Interviewer: The target is the SMI1-KNR4 cell-wall domain protein from Agreia pratensis, and the binder is a minibinder of 64 residues.

Target sequence: MTYSDLAALLRGLPDAEFGSGASEDDISQAEGLIGPLVGEYRSFLEEFGWANIRHLEIFGLGDGTTTANDLVKTTLFERSYGRIPHLVPVENIGTGDLCCVRQVPGTLYDSPVILSPLDSGEADYIEDREGFAHWLIERVKNII

Starting binder sequence: LQEFAREYLEQGAAKALRFPPTSDDYRAARTKFERTVERYKKIPELAEVAEEVYEVARAEMEAR

Structure prediction before any mutation:
């Protein structure tokens, strides 16, 4: 599955709410604070900004962000408590666990989606080996 | 940090309350909210804010 498949699915959802996309300046400013934003998640930030799909909330940037869906604020908050130092959170999945992507600049391939457990001391693990687009397509299909 | 926690929790509760109380969406959003409250209560500098937000939100959720 590709990012284009994700984008087509999202645009076809009647009940979804999206931002208007993050500008290059929005993304550059975020990268200065939290590190590189790359791959399919960066494409999502550029095209949609953020997403609310029923109870799913995908963190993001740009116009219409609140504290609860702001990627920068959420990342910095979690890092201040020793969590996700090399990950960027894309969703809180309802158990308090975070689905994340890696910040590996220069890679040709998207990061696996990583689940970072709520409880400190539990190890992170791979939630989706294919990446953000496949992960979000599957998440959306499981709730519609 | 305390201001972020208050806003994050308040917005999570507000999100849950927008769903019908018998819906799967409500149950999922409420569970996310409650588990986040439990986490913040274990962090000493956030516990009071988390308890305060939880009590207000719980009262509203139970009134439905």

Every structure and every binding outcome we discuss comes from computer prediction, not from a laboratory measurement. The first step is Lys15→Arg, in the binder's helix 1. What does it do?

Designer: It is predicted to strengthen binding, so it becomes the new parent sequence. Lys15 already forms a salt bridge with the target's Glu57 and hydrogen-bonds to the backbone of Arg54. Arg15 keeps both and adds hydrogen bonds to the backbone of His55 and Leu56, plus contact with the His55 side chain. A likely reason is that arginine keeps the positive charge while offering more hydrogen-bonding capacity.

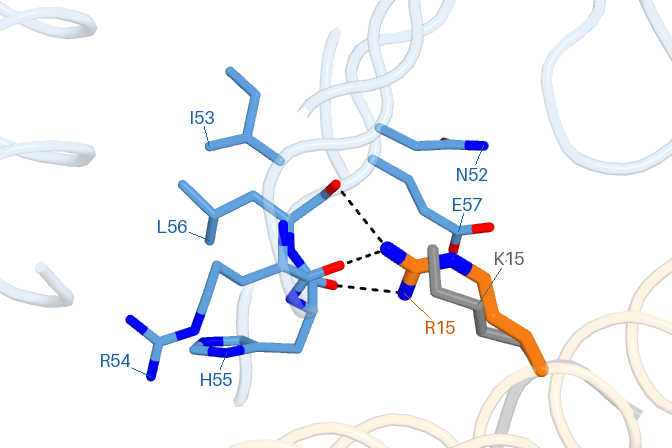
Lys15→Arg in close-up, with the old side chain in gray, the new one in orange, and target residues including Arg54, His55, Leu56 and Glu57 in blue. Here and below, any dashes link polar atoms that lie close in one sampled model; only those that persist from model to model count as bonds in the text.

Interviewer: Next is Arg39→His, in helix 2. How does that compare with the parent sequence?

Designer: It ranks much lower, so the parent stays. Arg39 forms a salt bridge with the target's Glu78 and rests against Leu118. His39 keeps the Leu118 contact and gains a hydrogen bond to Tyr81, but the salt bridge goes, and the binder's Leu46 loses its own contact with Tyr81. That lost nonpolar contact may contribute, though the contacts don't fully account for so large a drop.

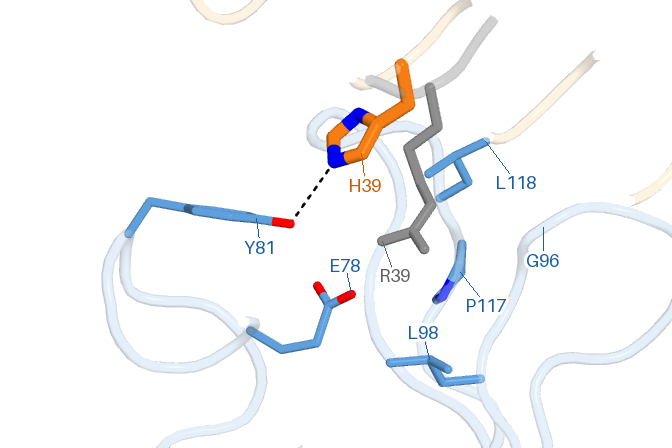
Arg39→His in close-up, with the target's Glu78, Tyr81 and Leu118 among the residues drawn.

Interviewer: And Asp25→Tyr, also in helix 2?

Designer: This mutation is predicted to be very harmful, and it is dropped. Asp25 pairs its negative charge with the target's Arg54 and hydrogen-bonds to His55. Tyr25 is not short of contacts: it touches Arg54, His55 and Ile143, and hydrogen-bonds to Arg54 and to the backbone of Ile143. What it lacks is a charge to match Arg54, which is probably the important loss.

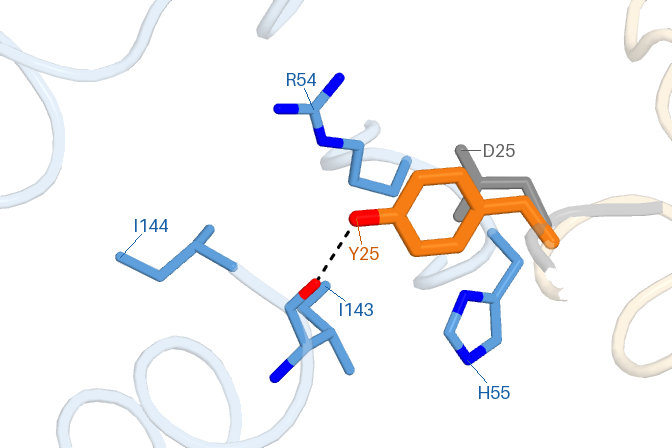
Asp25→Tyr in close-up, with the target's Arg54, His55 and Ile143 drawn.

Interviewer: The next step returns to position 15, now arginine, with Arg15→Asn. What happens?

Designer: Predicted binding weakens greatly, and the parent keeps its arginine. Asn15 still touches the target's Glu57, but the salt bridge and the hydrogen bonds to the backbone of Arg54, His55 and Leu56 are gone. The binder's neighboring Arg18 picks up a hydrogen bond to the Arg54 backbone, which evidently doesn't compensate. Asparagine is shorter and uncharged, so it seems poorly suited to sit opposite an acidic residue here.

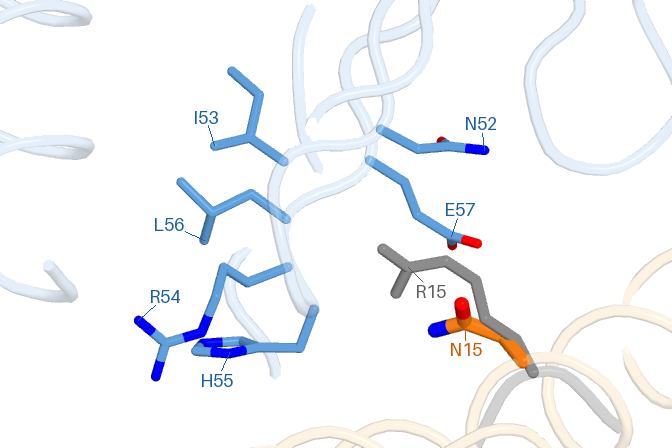
Arg15→Asn in close-up, with the target's Arg54, His55, Leu56 and Glu57 among the residues drawn.

Interviewer: What about Leu1→Ile, in the loop at the start of the binder?

Designer: It ranks lower, by a plain margin rather than a huge one, and isn't kept. Both Leu1 and Ile1 rest against the target's Phe77 and Tyr81. The listed contacts are the same before and after, so they offer no explanation.

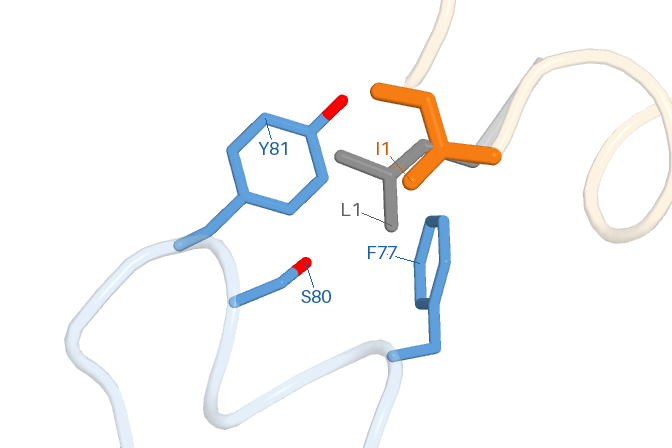
Leu1→Ile in close-up, with the target's Phe77, Ser80 and Tyr81 drawn.

Interviewer: Position 39 comes up again, this time as Arg39→Asn. Is that any different?

Designer: It is predicted to be strongly harmful, so Arg39 remains in the parent sequence. Asn39 still touches the target's Leu118 and gains a hydrogen bond to the backbone of Thr95, but it gives up the salt bridge with Glu78. The lost charge pairing is one possible reason, and the contacts don't prove it.

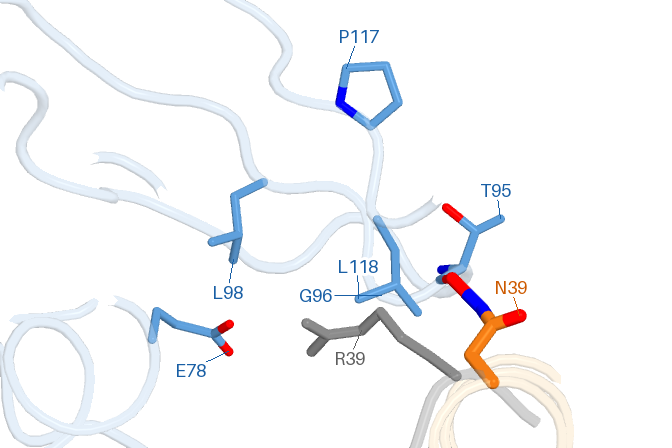
Arg39→Asn in close-up, with the target's Glu78, Thr95 and Leu118 among the residues drawn.

Interviewer: The next step makes two changes together: Glu7→Asp + Lys32→His. Glu7 is in helix 1 and Lys32 in helix 2. How does the pair do?

Designer: The pair ranks far below the parent and is rejected. Glu7 hydrogen-bonds to the target's Thr67; the shorter Asp7 only touches it. Lys32 forms a salt bridge with Glu57 and hydrogen-bonds to the backbone of His55. His32 shifts toward Asn92 and Gly94, with hydrogen bonds to Asn92, and loses the salt bridge. Either loss could matter, and this step can't separate them.

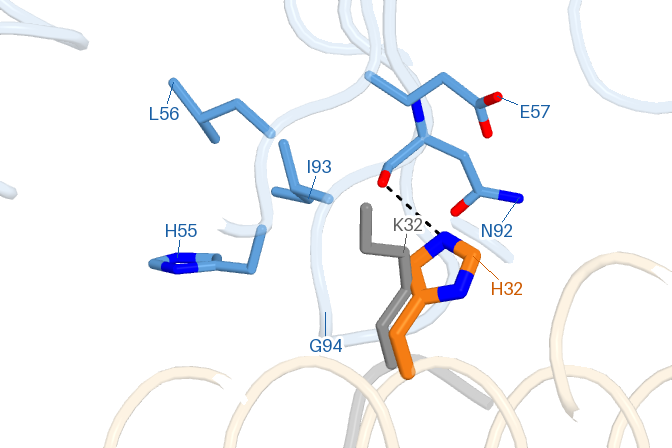
The Lys32→His part of the step in close-up, with the target's His55, Glu57, Asn92 and Gly94 among the residues drawn.

Interviewer: Another pair: Tyr8→Met in helix 1 + Thr36→His in helix 2. What is the verdict?

Designer: Binding is predicted to weaken severely, and the parent is unchanged. Tyr8 touches the target's Ala68 and hydrogen-bonds to Asn92; Met8 keeps only the Ala68 contact. Thr36 also hydrogen-bonds to Asn92, whereas His36 sits against Thr95 and its glycine neighbors, Gly94 and Gly96. Nearby, Lys32 loses its salt bridge with Glu57, and Asp25 its hydrogen bond to His55. Losing polar contacts probably hurts, but neither mutation can be blamed alone.

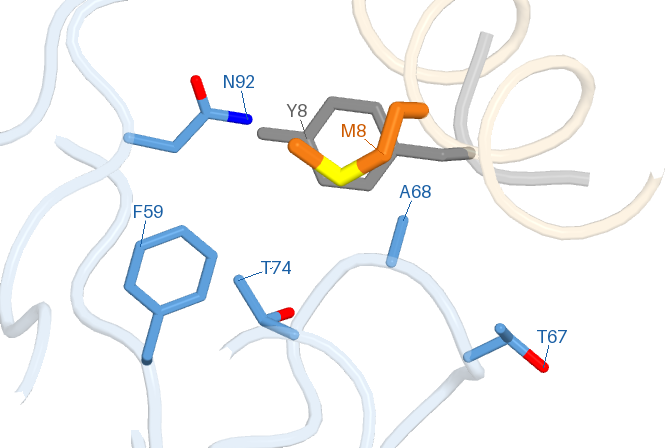
The Tyr8→Met part of the step in close-up, with the target's Ala68 and Asn92 among the residues drawn.

Interviewer: Then Lys32→Ser, on its own. Does the parent sequence tolerate it?

Designer: Not well: it ranks lower, by a clear but not extreme margin, and Lys32 stays. The lysine's salt bridge with the target's Glu57 and its hydrogen bond to the His55 backbone both vanish. Ser32 makes only marginal contact with Asn92 and Gly94. A small, neutral side chain probably can't replace a long, positively charged one here.

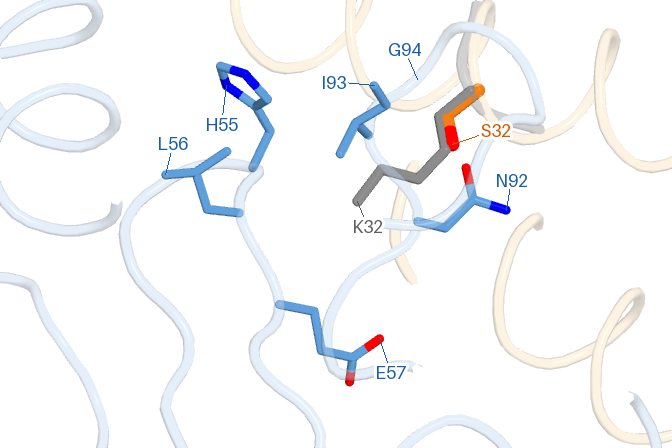
Lys32→Ser in close-up, with the target's His55, Glu57, Asn92 and Gly94 among the residues drawn.

Interviewer: Now Phe4→Ala, in helix 1. What changes?

Designer: A great deal: the mutation is predicted to be highly harmful and goes no further. Phe4 lies against the target's Thr67, Lys73, Thr74 and Phe77. With alanine, the model no longer places the binder confidently, so there are no new contacts worth reading. The natural inference is that removing a large aromatic side chain strips away nonpolar contact the interface relies on.

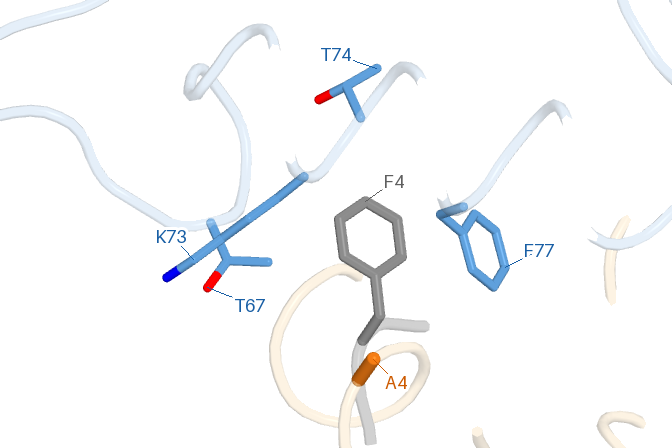
Phe4→Ala in close-up, with the target's Thr67, Lys73, Thr74 and Phe77 drawn.

Interviewer: The next step joins Ala5→Glu in helix 1 + Asp25→Asn in helix 2. How does it fare?

Designer: It ranks far lower, and the parent sequence stands. Ala5 has no steady contact with the target to begin with, while Asp25 has its salt bridge with Arg54 and its hydrogen bond to His55. Asparagine is close to aspartate in size but carries no charge, so losing the pairing with Arg54 is a plausible cause. Still, the predicted complex is too uncertain to read, and Ala5→Glu may share the blame.

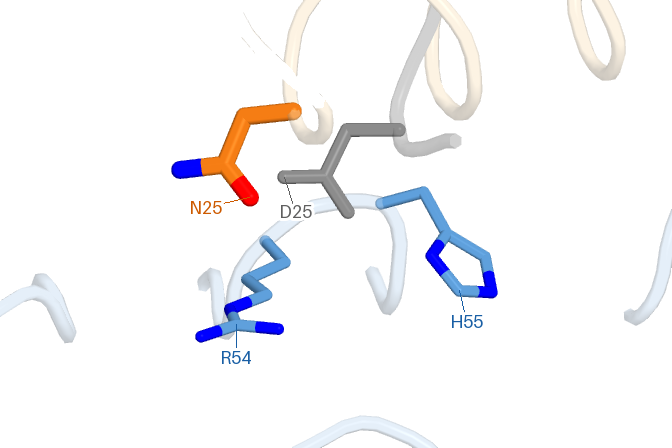
The Asp25→Asn part of the step in close-up, with the target's Arg54 and His55 drawn.

Interviewer: Back to the first residue, with Leu1→Asn. What do the predictions say?

Designer: They say it is helpful, and the parent sequence now starts with asparagine. Asn1 still rests against the target's Phe77 and Tyr81, as Leu1 does, and adds hydrogen bonds to Ser80 and Tyr81. The likely benefit is that a polar side chain can use the polar groups at this edge of the site.

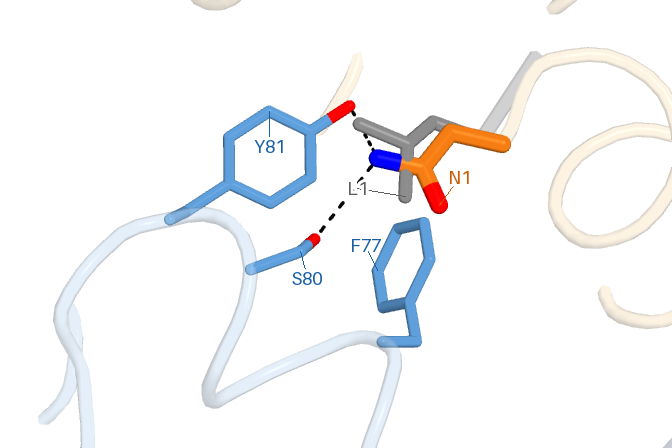
Leu1→Asn in close-up, with the target's Phe77, Ser80 and Tyr81 drawn.

Interviewer: Next, Gln11→Ile, in helix 1. Better, worse or neither?

Designer: Neither: it is predicted to be harmless, ranking about level with the parent, so it isn't adopted. Gln11 hydrogen-bonds to the target's Thr66 and to the backbone of Thr67 and Ala68. Ile11 gives all of that up and keeps contact with Ala68. Perhaps its nonpolar surface offsets the lost hydrogen bonds.

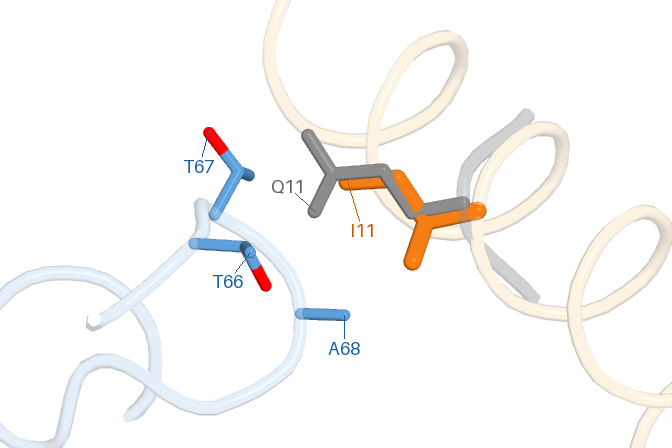
Gln11→Ile in close-up, with the target's Thr66, Thr67 and Ala68 drawn.

Interviewer: Another double step: Glu7→Gln + Lys32→His. What is the result?

Designer: It is predicted to be very harmful, and neither mutation is carried forward. Gln7 keeps both the contact and the hydrogen bond to the target's Thr67. His32 still touches Asn92 and Gly94, and its backbone hydrogen-bonds with that of Gly94, but the salt bridge with Glu57 is gone. The missing charge at position 32 looks the likelier cause, though Glu7 also loses its charge and the two aren't tested apart.

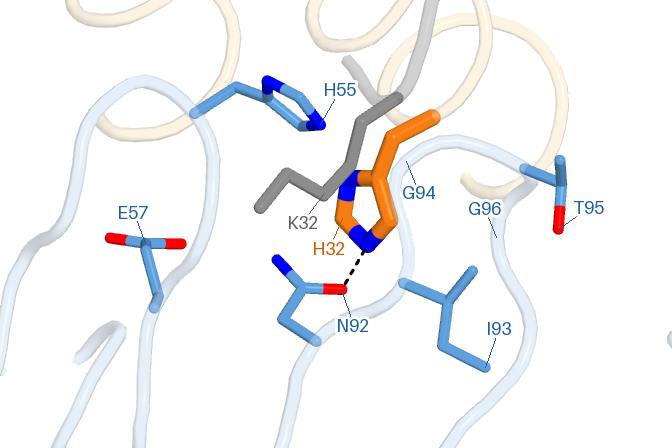
The Lys32→His part of the step in close-up, with the target's Glu57, Asn92 and Gly94 among the residues drawn.

Interviewer: Now Arg15→Lys in helix 1 + Phe19→Gln in the loop that follows. How do they do together?

Designer: Together they rank far below the parent, which is kept. Lys15 retains the salt bridge with the target's Glu57 and the hydrogen bond to the Arg54 backbone. Phe19 sits against Arg54 and His55, but Gln19 finds no steady contact. The loss of that aromatic surface is the more visible change, though the pair doesn't prove it is responsible.

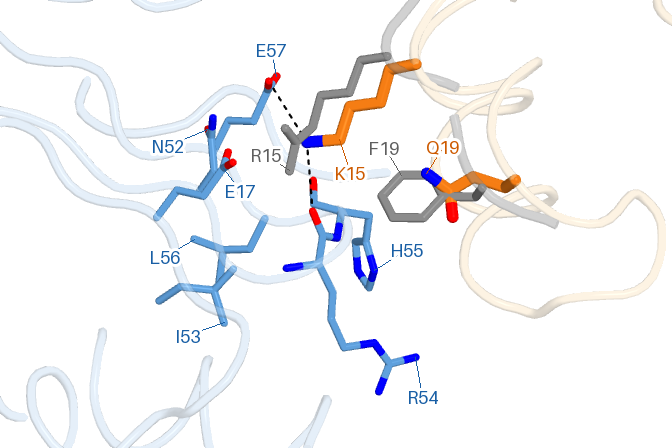
Arg15→Lys + Phe19→Gln in close-up, with the target's Arg54, His55 and Glu57 among the residues drawn.

Interviewer: The next pair sits in helix 2: Thr36→Asn + Arg39→His. What is predicted?

Designer: The pair is predicted to strengthen binding, and both mutations enter the parent sequence. In this parent, Thr36 makes only slight contact with the target's Asn92, while Asn36 hydrogen-bonds to it. Arg39 has its salt bridge with Glu78 but also lies near the like-charged Arg83; His39 keeps just the Leu118 contact. The new hydrogen bond may help, as may relief from that repulsion. His39 ranks much lower when tried alone in an earlier parent, so its success here may depend on Asn36 or on the changed background.

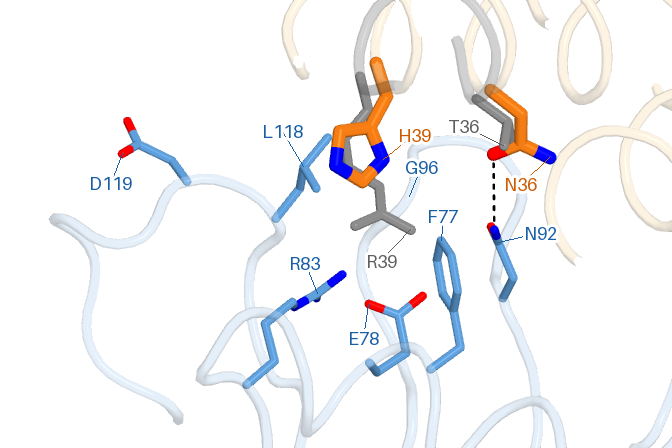
Thr36→Asn + Arg39→His in close-up, with the target's Glu78, Arg83, Asn92 and Leu118 among the residues drawn.

Interviewer: What about Phe19→Tyr, which keeps the aromatic ring?

Designer: It still ranks far lower, and Phe19 stays. Tyr19 hydrogen-bonds to the backbone of the target's Arg54 but loses the phenylalanine's contact with the Arg54 and His55 side chains. Elsewhere in the binder, Lys32 loses its salt bridge with Glu57 and Glu45 its contact with Tyr81. The added polar hydroxyl probably suits this spot less well than a plain nonpolar ring.

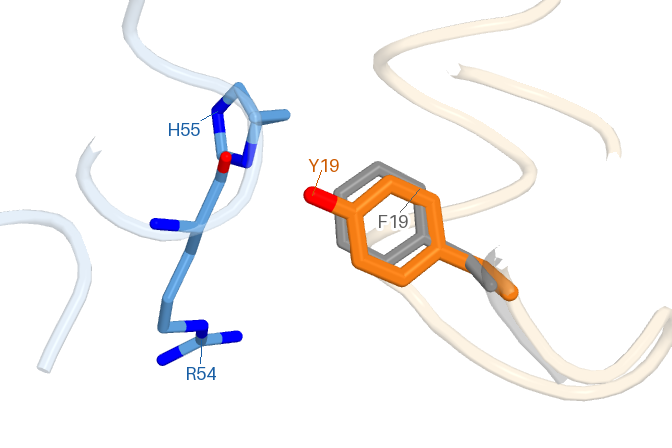
Phe19→Tyr in close-up, with the target's Arg54 and His55 drawn.

Interviewer: And Glu45→Tyr, in helix 3?

Designer: Binding is predicted to weaken greatly, so the parent keeps glutamate. Glu45 touches the target's Tyr81 and hydrogen-bonds to it. Tyr45 makes only a glancing contact, and the neighboring Leu46 also loses its hold on Tyr81. The swap probably costs a useful polar partner without gaining aromatic contact in return.

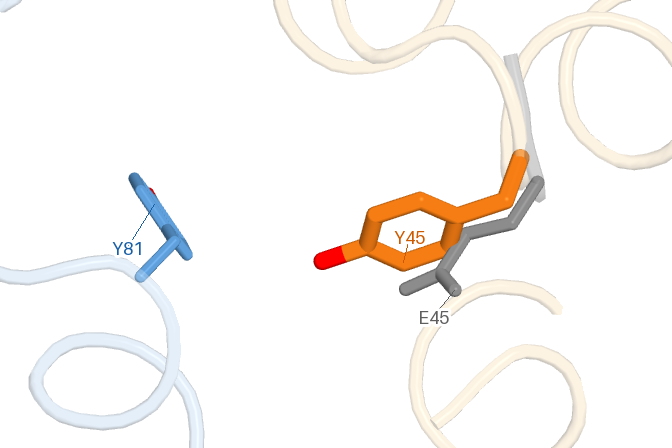
Glu45→Tyr in close-up, with the target's Tyr81 drawn.

Interviewer: Position 15 again, with Arg15→Gln. Where does it rank?

Designer: Much lower than the parent sequence, which is retained. Arg15 now forms salt bridges with both Glu17 and Glu57 of the target, touches Asn52, and hydrogen-bonds to the Arg54 backbone. Gln15 keeps only contact with Glu57, and Lys32 loses its salt bridge with that same residue. Glutamine is polar but uncharged, so the missing positive charge is the probable reason.

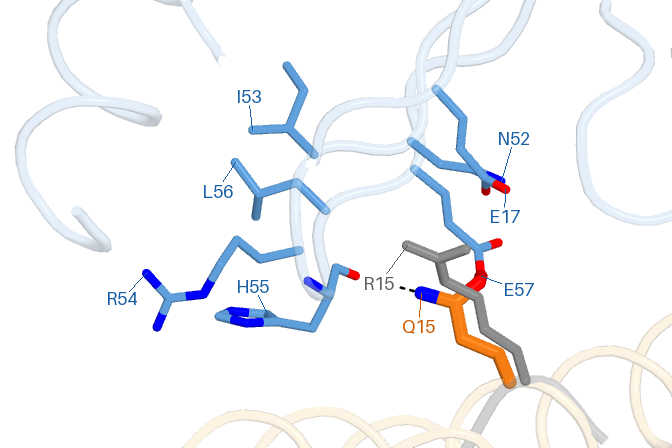
Arg15→Gln in close-up, with the target's Glu17, Asn52, Arg54 and Glu57 among the residues drawn.

Interviewer: Which sequence stands as the overall best?

Designer: The parent sequence from the Thr36→Asn + Arg39→His step. It differs from the start by Leu1→Asn, Lys15→Arg, Thr36→Asn and Arg39→His, and is predicted to bind far better than the starting design.

Final binder sequence: NQEFAREYLEQGAARALRFPPTSDDYRAARTKFERNVEHYKKIPELAEVAEEVYEVARAEMEAR

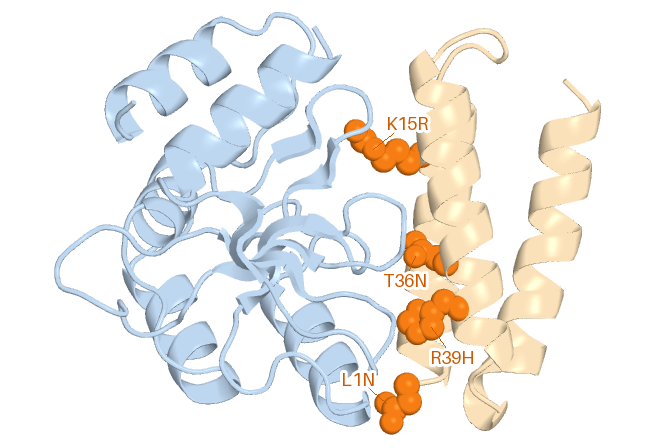
The whole final complex, with the target in pale blue, the binder in pale orange, and the side chains that differ from the start shown as orange spheres.

Interviewer: So what does this target want from a binder?

Designer: The predictions favor matching charges around Arg54 and Glu57. Position 15 wants a long, positive side chain facing Glu57: arginine ranks above lysine, while asparagine and glutamine fall far behind. Position 32 favors lysine for the same acidic residue; serine ranks lower, and histidine fails in two steps that also alter Glu7. Position 25 favors aspartate opposite Arg54. Tyrosine does badly there, and asparagine does too, though alongside Ala5→Glu.

The nonpolar anchors are Phe4, against Thr67, Lys73, Thr74 and Phe77, and Phe19, against Arg54 and His55. Avoid shrinking the first to alanine or adding a hydroxyl to the second. Near Tyr81, position 45 favors glutamate over tyrosine.

Some lessons are softer. Asparagine beats leucine at position 1, and isoleucine trails leucine, but Asn1's contacts are absent from the final predicted interface, so its hydrogen bonds are an uncertain explanation. Asn36 with His39 is favored as a pair; histidine or asparagine alone at position 39 ranks far lower in an earlier parent. Position 11 accepts glutamine or isoleucine about equally. Positions 7 and 8 change only in combination with others, so their own preferences remain open.